# Changes to a minibinder against Corynebacterium HPr

The target is the phosphocarrier protein HPr from Corynebacterium.

Target sequence: MATQHVHVGSKVGIHARPASVIAERASRFQEEILIELIDSPEPDNEPADASSTLMLMALGAGYGDEVTITSTNAVAVEQIAQLIAQDLSD

Starting binder: PSPEMREQKMRALEKQERRFKKMSIQELEDFIEDIVENMNPIALDEFVALYPVVSRVLEEKRNQ

A model of the two together, with the target as the first chain:
């Protein structure tokens, strides 16, 4: 089980375009990839499946927010972390 | 999708609806444009599920 922490690099947060980019990349891996917002202001926040654009947007992760990425595939964790840290707003 | 994944997606839709209710008409219109512009085969089913929810909230706000 590999885990990494990153800060959201997209200026708009994980909105439709960043979520679509992340989900497309996550879908290329067979292993489940979970993303969790650290210190969510909402009490019912739960891990998002990185291959689901809906669940990614539902995290409510804004620019600069810290998230954790967890998977049994360390390469997937690294690649998804790099995407989350980039500004994918356009 | 598994029953657990379907339930998780339903909860995600409910969270998004609560956020939509706090958004302005312009923010909702921008959100709709954003999901339409970024629709792809991976996201399609989920954006199709999200669109009726955001559209309903927008219509309710326009009628206030």
């Amino acid at each position: 089980m590999a885990t990494q922490h990153v800060h959201v690099g997209s200026k708009v947060g994980i909105h439709a375009r960043p979520a679509s980019v992340i989900a497309e990349r996550a879908s290329r891996f067979q292993e489940e990839i979970l993303i969790e917002l650290i210190d969510s202001p909402e009490p019912d926040n739960e891990p998002a499946d990185a291959s689901s654009t809906l669940m990614l947007m539902a995290l409510g992760a804004g620019y600069g927010d810290e998230v954790t990425i967890t998977s049994t595939n360390a390469v997937a964790v690294e690649q998804i972390a790099q995407l989350i840290a980039q500004d994918l707003s356009d | 999708p598994s029953p657990e994944m379907r339930e998780q997606k339903m909860r995600a839709l409910e969270k998004q609806e609560r956020r939509f209710k706090k958004m302005s008409i312009q923010e909702l219109e921008d959100f709709i444009e954003d999901i339409v512009e970024n629709m792809n085969p991976i996201a399609l089913d989920e954006f199709v599920a999200l669109y009726p929810v955001v559209s309903r909230v927008l219509e309710e706000k326009r009628n206030q």

All structures and binding effects described here are computed predictions, not measurements.

## K15G

With K15G, the modelled interface deteriorates sharply relative to the starting design, our first incumbent. K15, on binder helix 1, forms a salt bridge with target E42 and hydrogen bonds to target N45 and the A58 backbone. Glycine keeps none of this, and its flexibility may also weaken the helix.

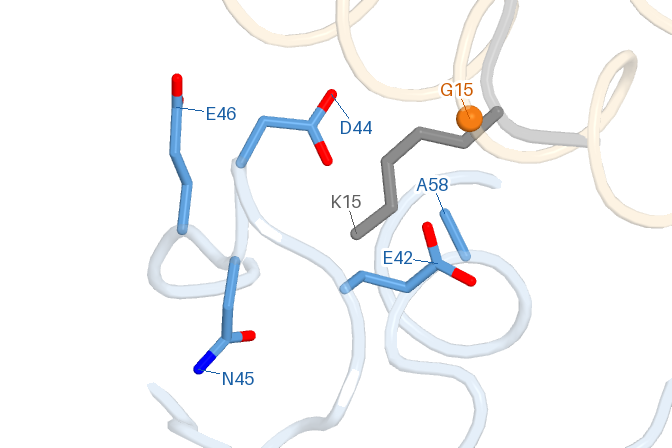
K15G near target E42, N45 and A58, with the old side chain gray, the new residue orange and target residues blue. Here and below, any dashes link polar atoms that lie close in one sampled model; the discussion ignores those that don't recur across predictions.

## K15N

K15N also makes the modelled interface deteriorate greatly. Asparagine can hydrogen bond, but here it only grazes target D44 and recovers none of the lysine's partners. A short, neutral polar group seems poorly suited to this position, and the incumbent keeps K15.

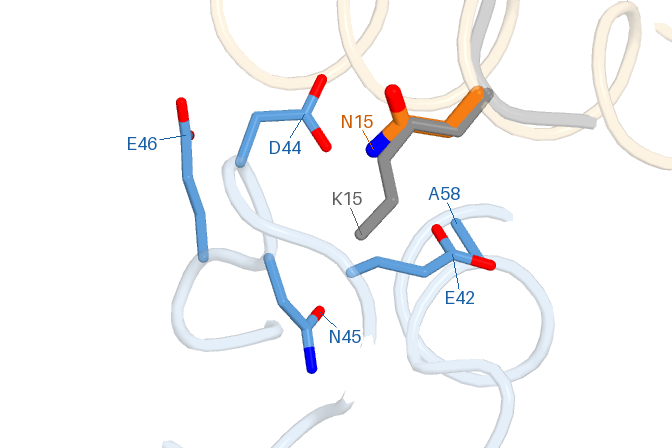
K15N beside target E42, D44, N45 and A58.

## I35A

The modelled interface deteriorates steeply with I35A, in helix 2, and the change is dropped. Both side chains merely brush target A16, so direct contact explains little. Elsewhere, binder A12 loses target M55, binder N38 loses target A16, and binder E46 loses a hydrogen bond to target T53. The isoleucine may help hold the binder's helices in position.

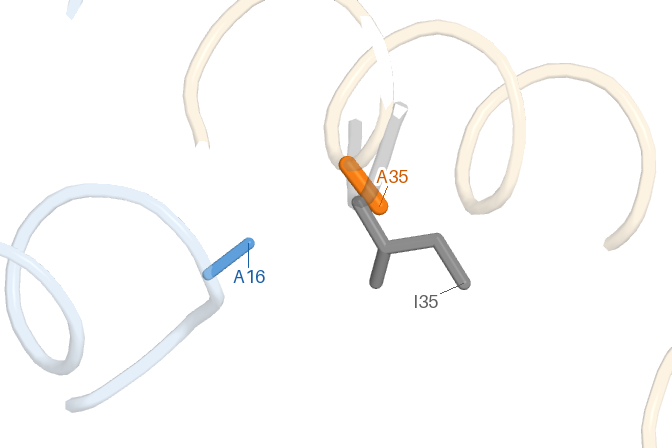
I35A next to target A16.

## Q8M/R18K/E46R

In the Q8M/R18K/E46R mutant, the modelled interface deteriorates so far that the binder cannot be placed reliably. In the incumbent, which stands, Q8 rests against target M55 and R18 pairs with target D44. Binder E46, on helix 3, hydrogen bonds to target S52 and T53 and to the backbone of T53 and L54. Backbone amides at the start of a helix suit a carboxylate, making arginine a plausible culprit, though this mutant does not isolate it.

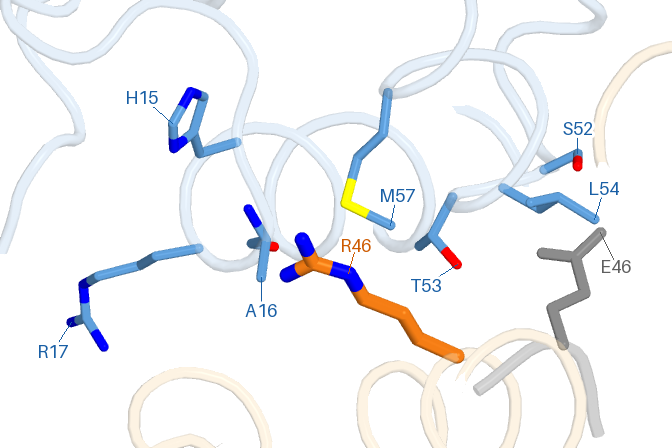
E46R near target S52, T53 and L54, with the mutant laid onto the earlier design's pose.

## S55T

S55T improves the modelled interface and becomes the incumbent. Neither serine nor threonine at this helix 3 position keeps any contact with the target, so the contacts do not explain the gain. An effect on the binder's own packing is possible.

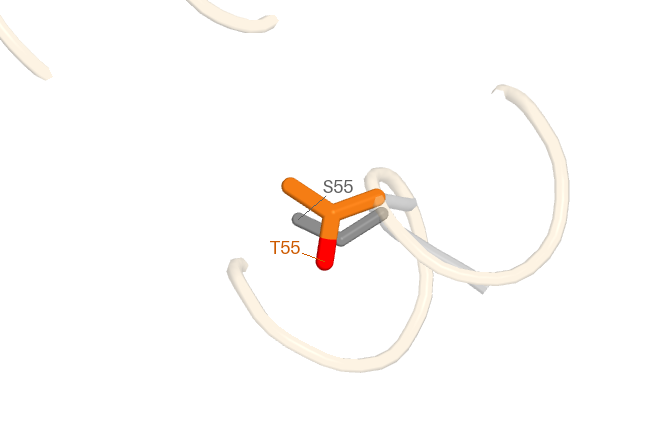
S55T, with no target residue close enough to draw.

## L28I

Adding L28I makes the modelled interface deteriorate severely, so leucine stays. This helix 2 position is away from the target in both designs. Binder I35 gains contact with target A16 and M57, while binder F47 leaves target A16 and T53, and binder E46 loses a hydrogen bond to T53. Branching closer to the backbone may shift how the helices sit together.

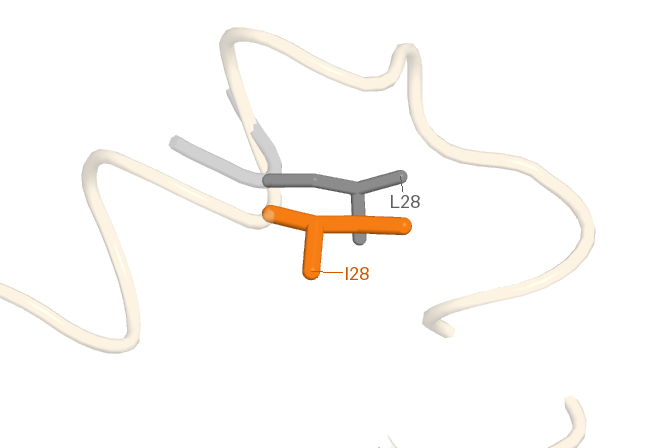
L28I, with no target residue within drawing distance.

## R19K

The modelled interface deteriorates with R19K, which is not kept. R19, on helix 1, forms a salt bridge with target E42, lies against target A58 and hydrogen bonds to the backbone of M57 and A58. Lysine retains only the A58 backbone bond. Since the charge is unchanged, arginine's advantage probably lies in its broad guanidinium group, which can serve several acceptors at once.

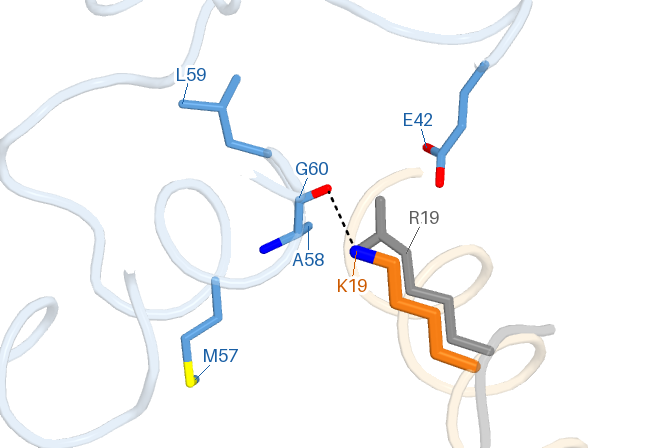
R19K beside target E42, M57 and A58.

## F47V

With F47V, in helix 3, the modelled interface deteriorates and the incumbent stands. The phenylalanine ring touches target A16, T53 and M57, whereas valine makes no lasting target contact. It appears too short to cover this largely nonpolar patch.

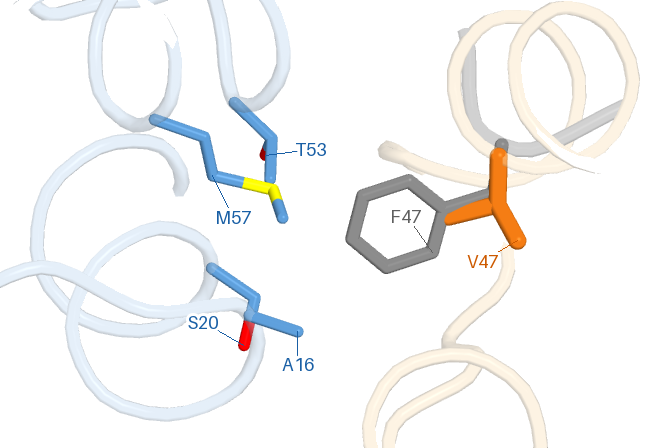
F47V near target A16, T53 and M57.

## Q8R/K15V/N38V

Q8R/K15V/N38V improves the modelled interface, and all three changes join S55T in the incumbent. Binder R8 keeps the contact with target M55 and adds a salt bridge to target E32. V15 trades the lysine's polar contacts for packing against target A58, while V38, like the asparagine before it, sits against target A16 and R17. Nearby, binder E37 gains a salt bridge to R17, and binder D34 lets go of A16.

Lysine is therefore dispensable at position 15 in this combination, perhaps because valine offers a nonpolar contact that glycine and asparagine do not. No single change can take the credit.

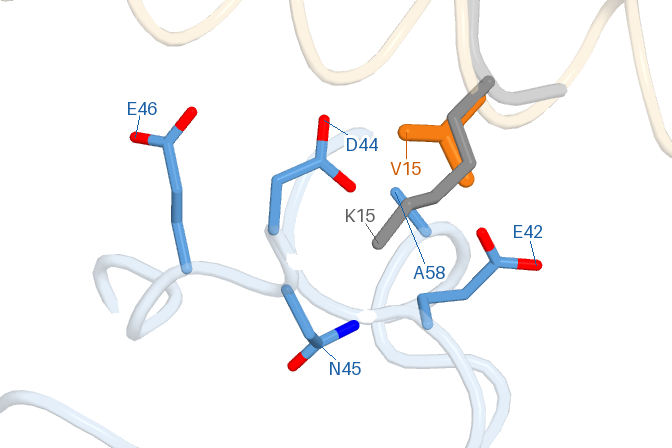
K15V beside target E42, N45 and A58.

## M5H/R18Y/I35R

The modelled interface deteriorates drastically with M5H/R18Y/I35R, and no dependable bound arrangement emerges. In the incumbent, which is retained, M5 lies against target D49 and M55, R18 skims target E42 and D44, and I35 skims target A16. Lost methionine packing, a lost charge near acidic residues, or a new charge at a nonpolar position could each contribute.

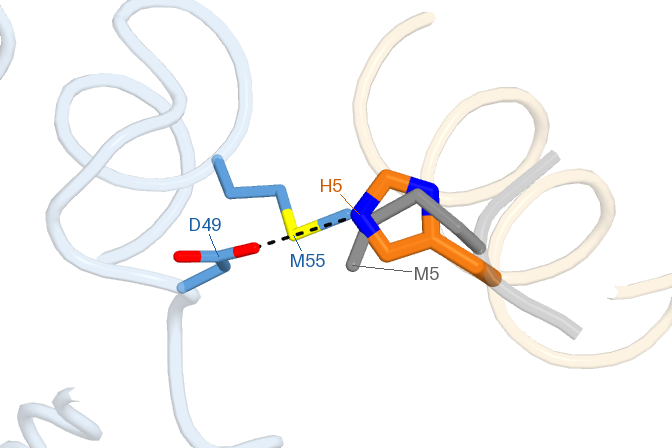
M5H next to target D49 and M55.

## K9Y/V15L/I42K

K9Y/V15L/I42K causes the modelled interface to deteriorate sharply and is discarded. Binder Y9 adds target L54 to the lysine's M55 contact, and L15 reaches target E42 as well as A58. In the binder loop, K42 hydrogen bonds to target S27, giving up the isoleucine's packing against target T53. Binder M5 and Q16 lose target D49 and M57, respectively. This mixture of gains and losses does not readily explain so large a decline.

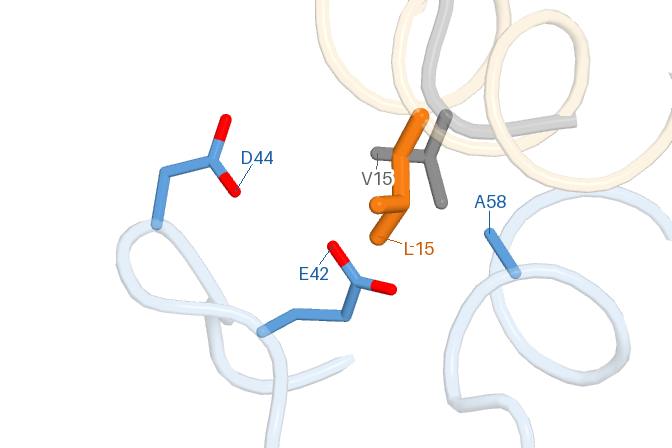
V15L near target E42, D44 and A58.

## E46P

With E46P in the binder, the modelled interface deteriorates greatly, so glutamate stays. Proline touches target T53 but cannot reproduce the hydrogen bonds to target S52 and the T53 and L54 backbone. Losing that anchor is the likely cost, and proline may also distort helix 3.

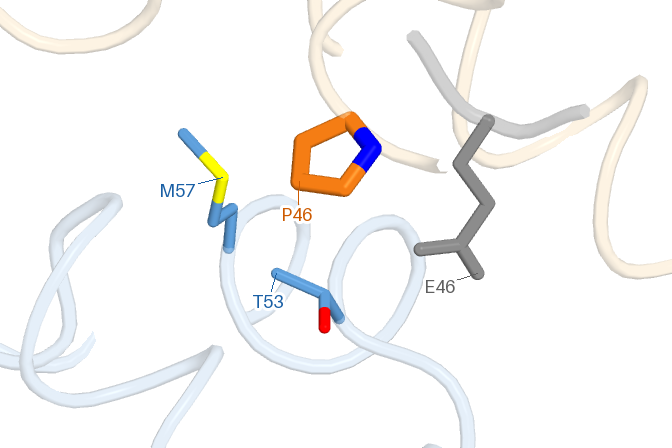
E46P near target T53 and M57, with the old binder laid onto the new pose.

## K9N

The modelled interface deteriorates steeply with K9N, leaving the incumbent in place. K9, on helix 1, lies against target M55, whereas asparagine only brushes target S52, L54 and M55. The lysine's long aliphatic stem probably covers the methionine in a way that a short amide cannot.

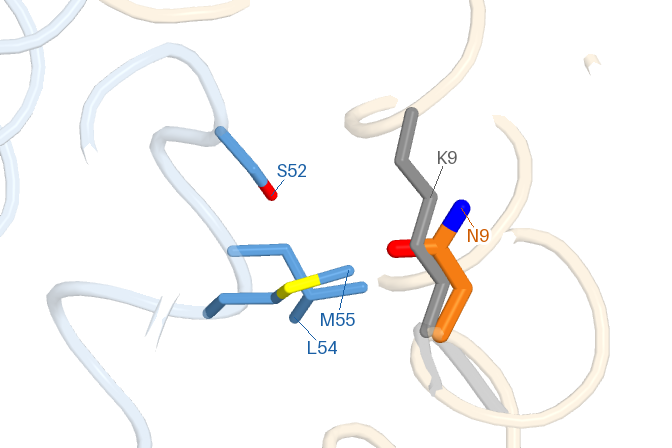
K9N beside target S52, L54 and M55.

## R8K/A12S/E46D

R8K/A12S/E46D makes the modelled interface deteriorate severely and is not carried forward. Binder K8 still touches target M55 but lacks the salt bridge to target E32. S12 brings a hydroxyl against nonpolar target L54 and M55, where alanine touches M55. D46 preserves the glutamate's hydrogen bonds, although its shorter reach may pull the binder into a less favorable position. The three effects cannot be separated here.

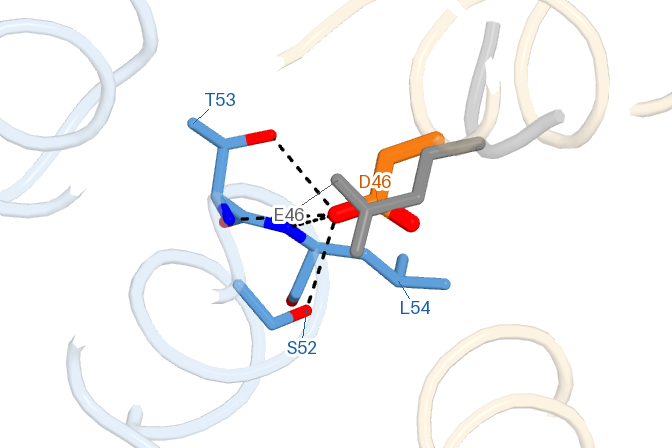
E46D next to target S52, T53 and L54.

## L50K

With L50K, the modelled interface deteriorates drastically, leaving no trustworthy placement of the binder. The incumbent keeps L50, which sits on helix 3 and only lightly touches target L54 and M57. Lysine would presumably bring an unpaired charge into these hydrophobic surroundings, or disturb the binder's own core.

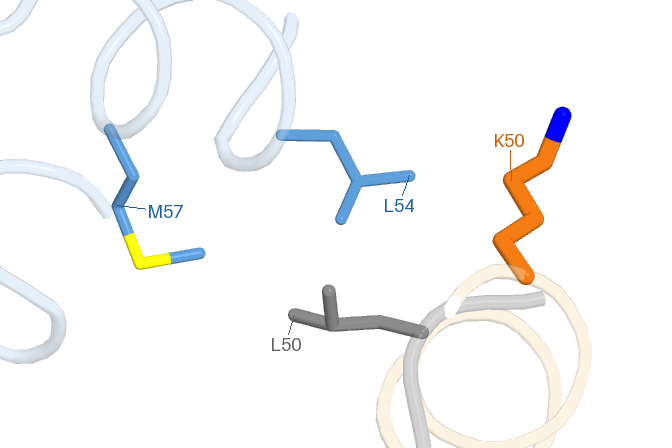
L50K near target L54 and M57.

## P41R

The modelled interface improves with P41R, which becomes the incumbent. At the end of helix 2, proline touches target S20. Arginine keeps that contact and extends to target E24, while binder V38 also gains S20. The broader coverage, with a positive group near an acidic residue, may outweigh the repulsion expected from nearby target R17.

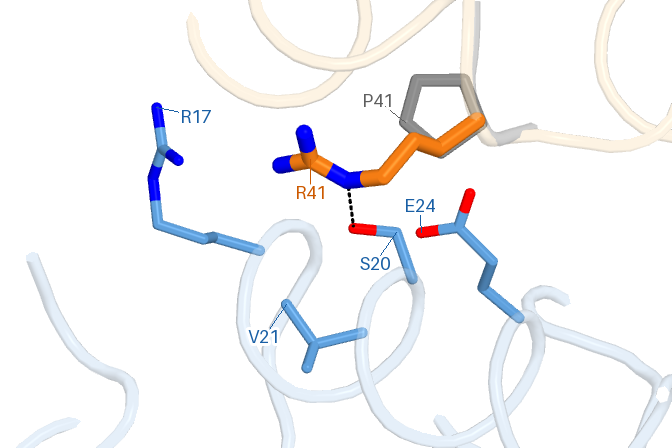
P41R beside target R17, S20, V21 and E24.

## The final design: Q8R/K15V/N38V/P41R/S55T

The best design carries Q8R/K15V/N38V/P41R/S55T, and its modelled interface is confidently predicted and greatly improved over the start.

Final binder: PSPEMRERKMRALEVQERRFKKMSIQELEDFIEDIVEVMNRIALDEFVALYPVVTRVLEEKRNQ

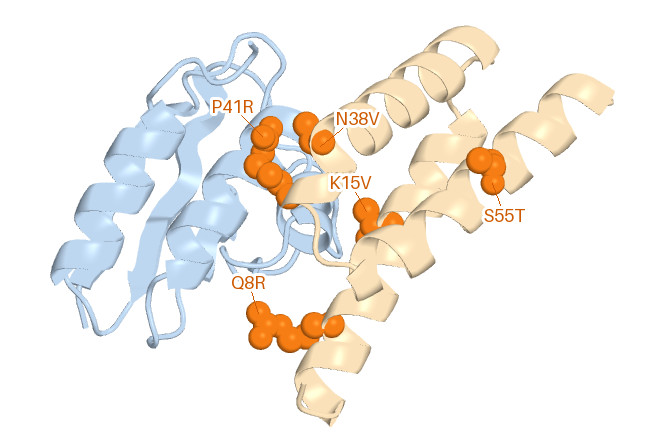
The final complex, with the target pale blue, the binder pale orange and side chains that differ from the start as orange spheres.

## What this target wants from a binder

The predictions favor nonpolar coverage of target L54, M55, M57 and A58. Binder helix 1 supplies it through M5, A12, L13 and V15, helped by the longer side chains of R8, K9 and Q16. On helix 2, binder F31 meets target M57, V38 covers target A16, R17 and S20, and R41 reaches target S20 and E24. Binder I42 rests against target T53.

Around this packing, they favor long charged side chains. Glutamate at binder position 46 engages target S52 and the T53 and L54 backbone, and arginine at 19 engages the M57 and A58 backbone. Binder R8, R11 and R18 pair with target E32, E46 and D44, respectively, and binder E37 pairs with target R17.

In the binder, the predictions disfavor glycine or asparagine at 15, asparagine at 9, lysine at 19 and proline at 46. They also favor keeping L28, I35, F47 and L50, which may support the fold behind the interface, and prefer threonine to serine at 55 for reasons the contacts leave open. Neither similar chemistry nor a lack of target contact makes a change safe in these models.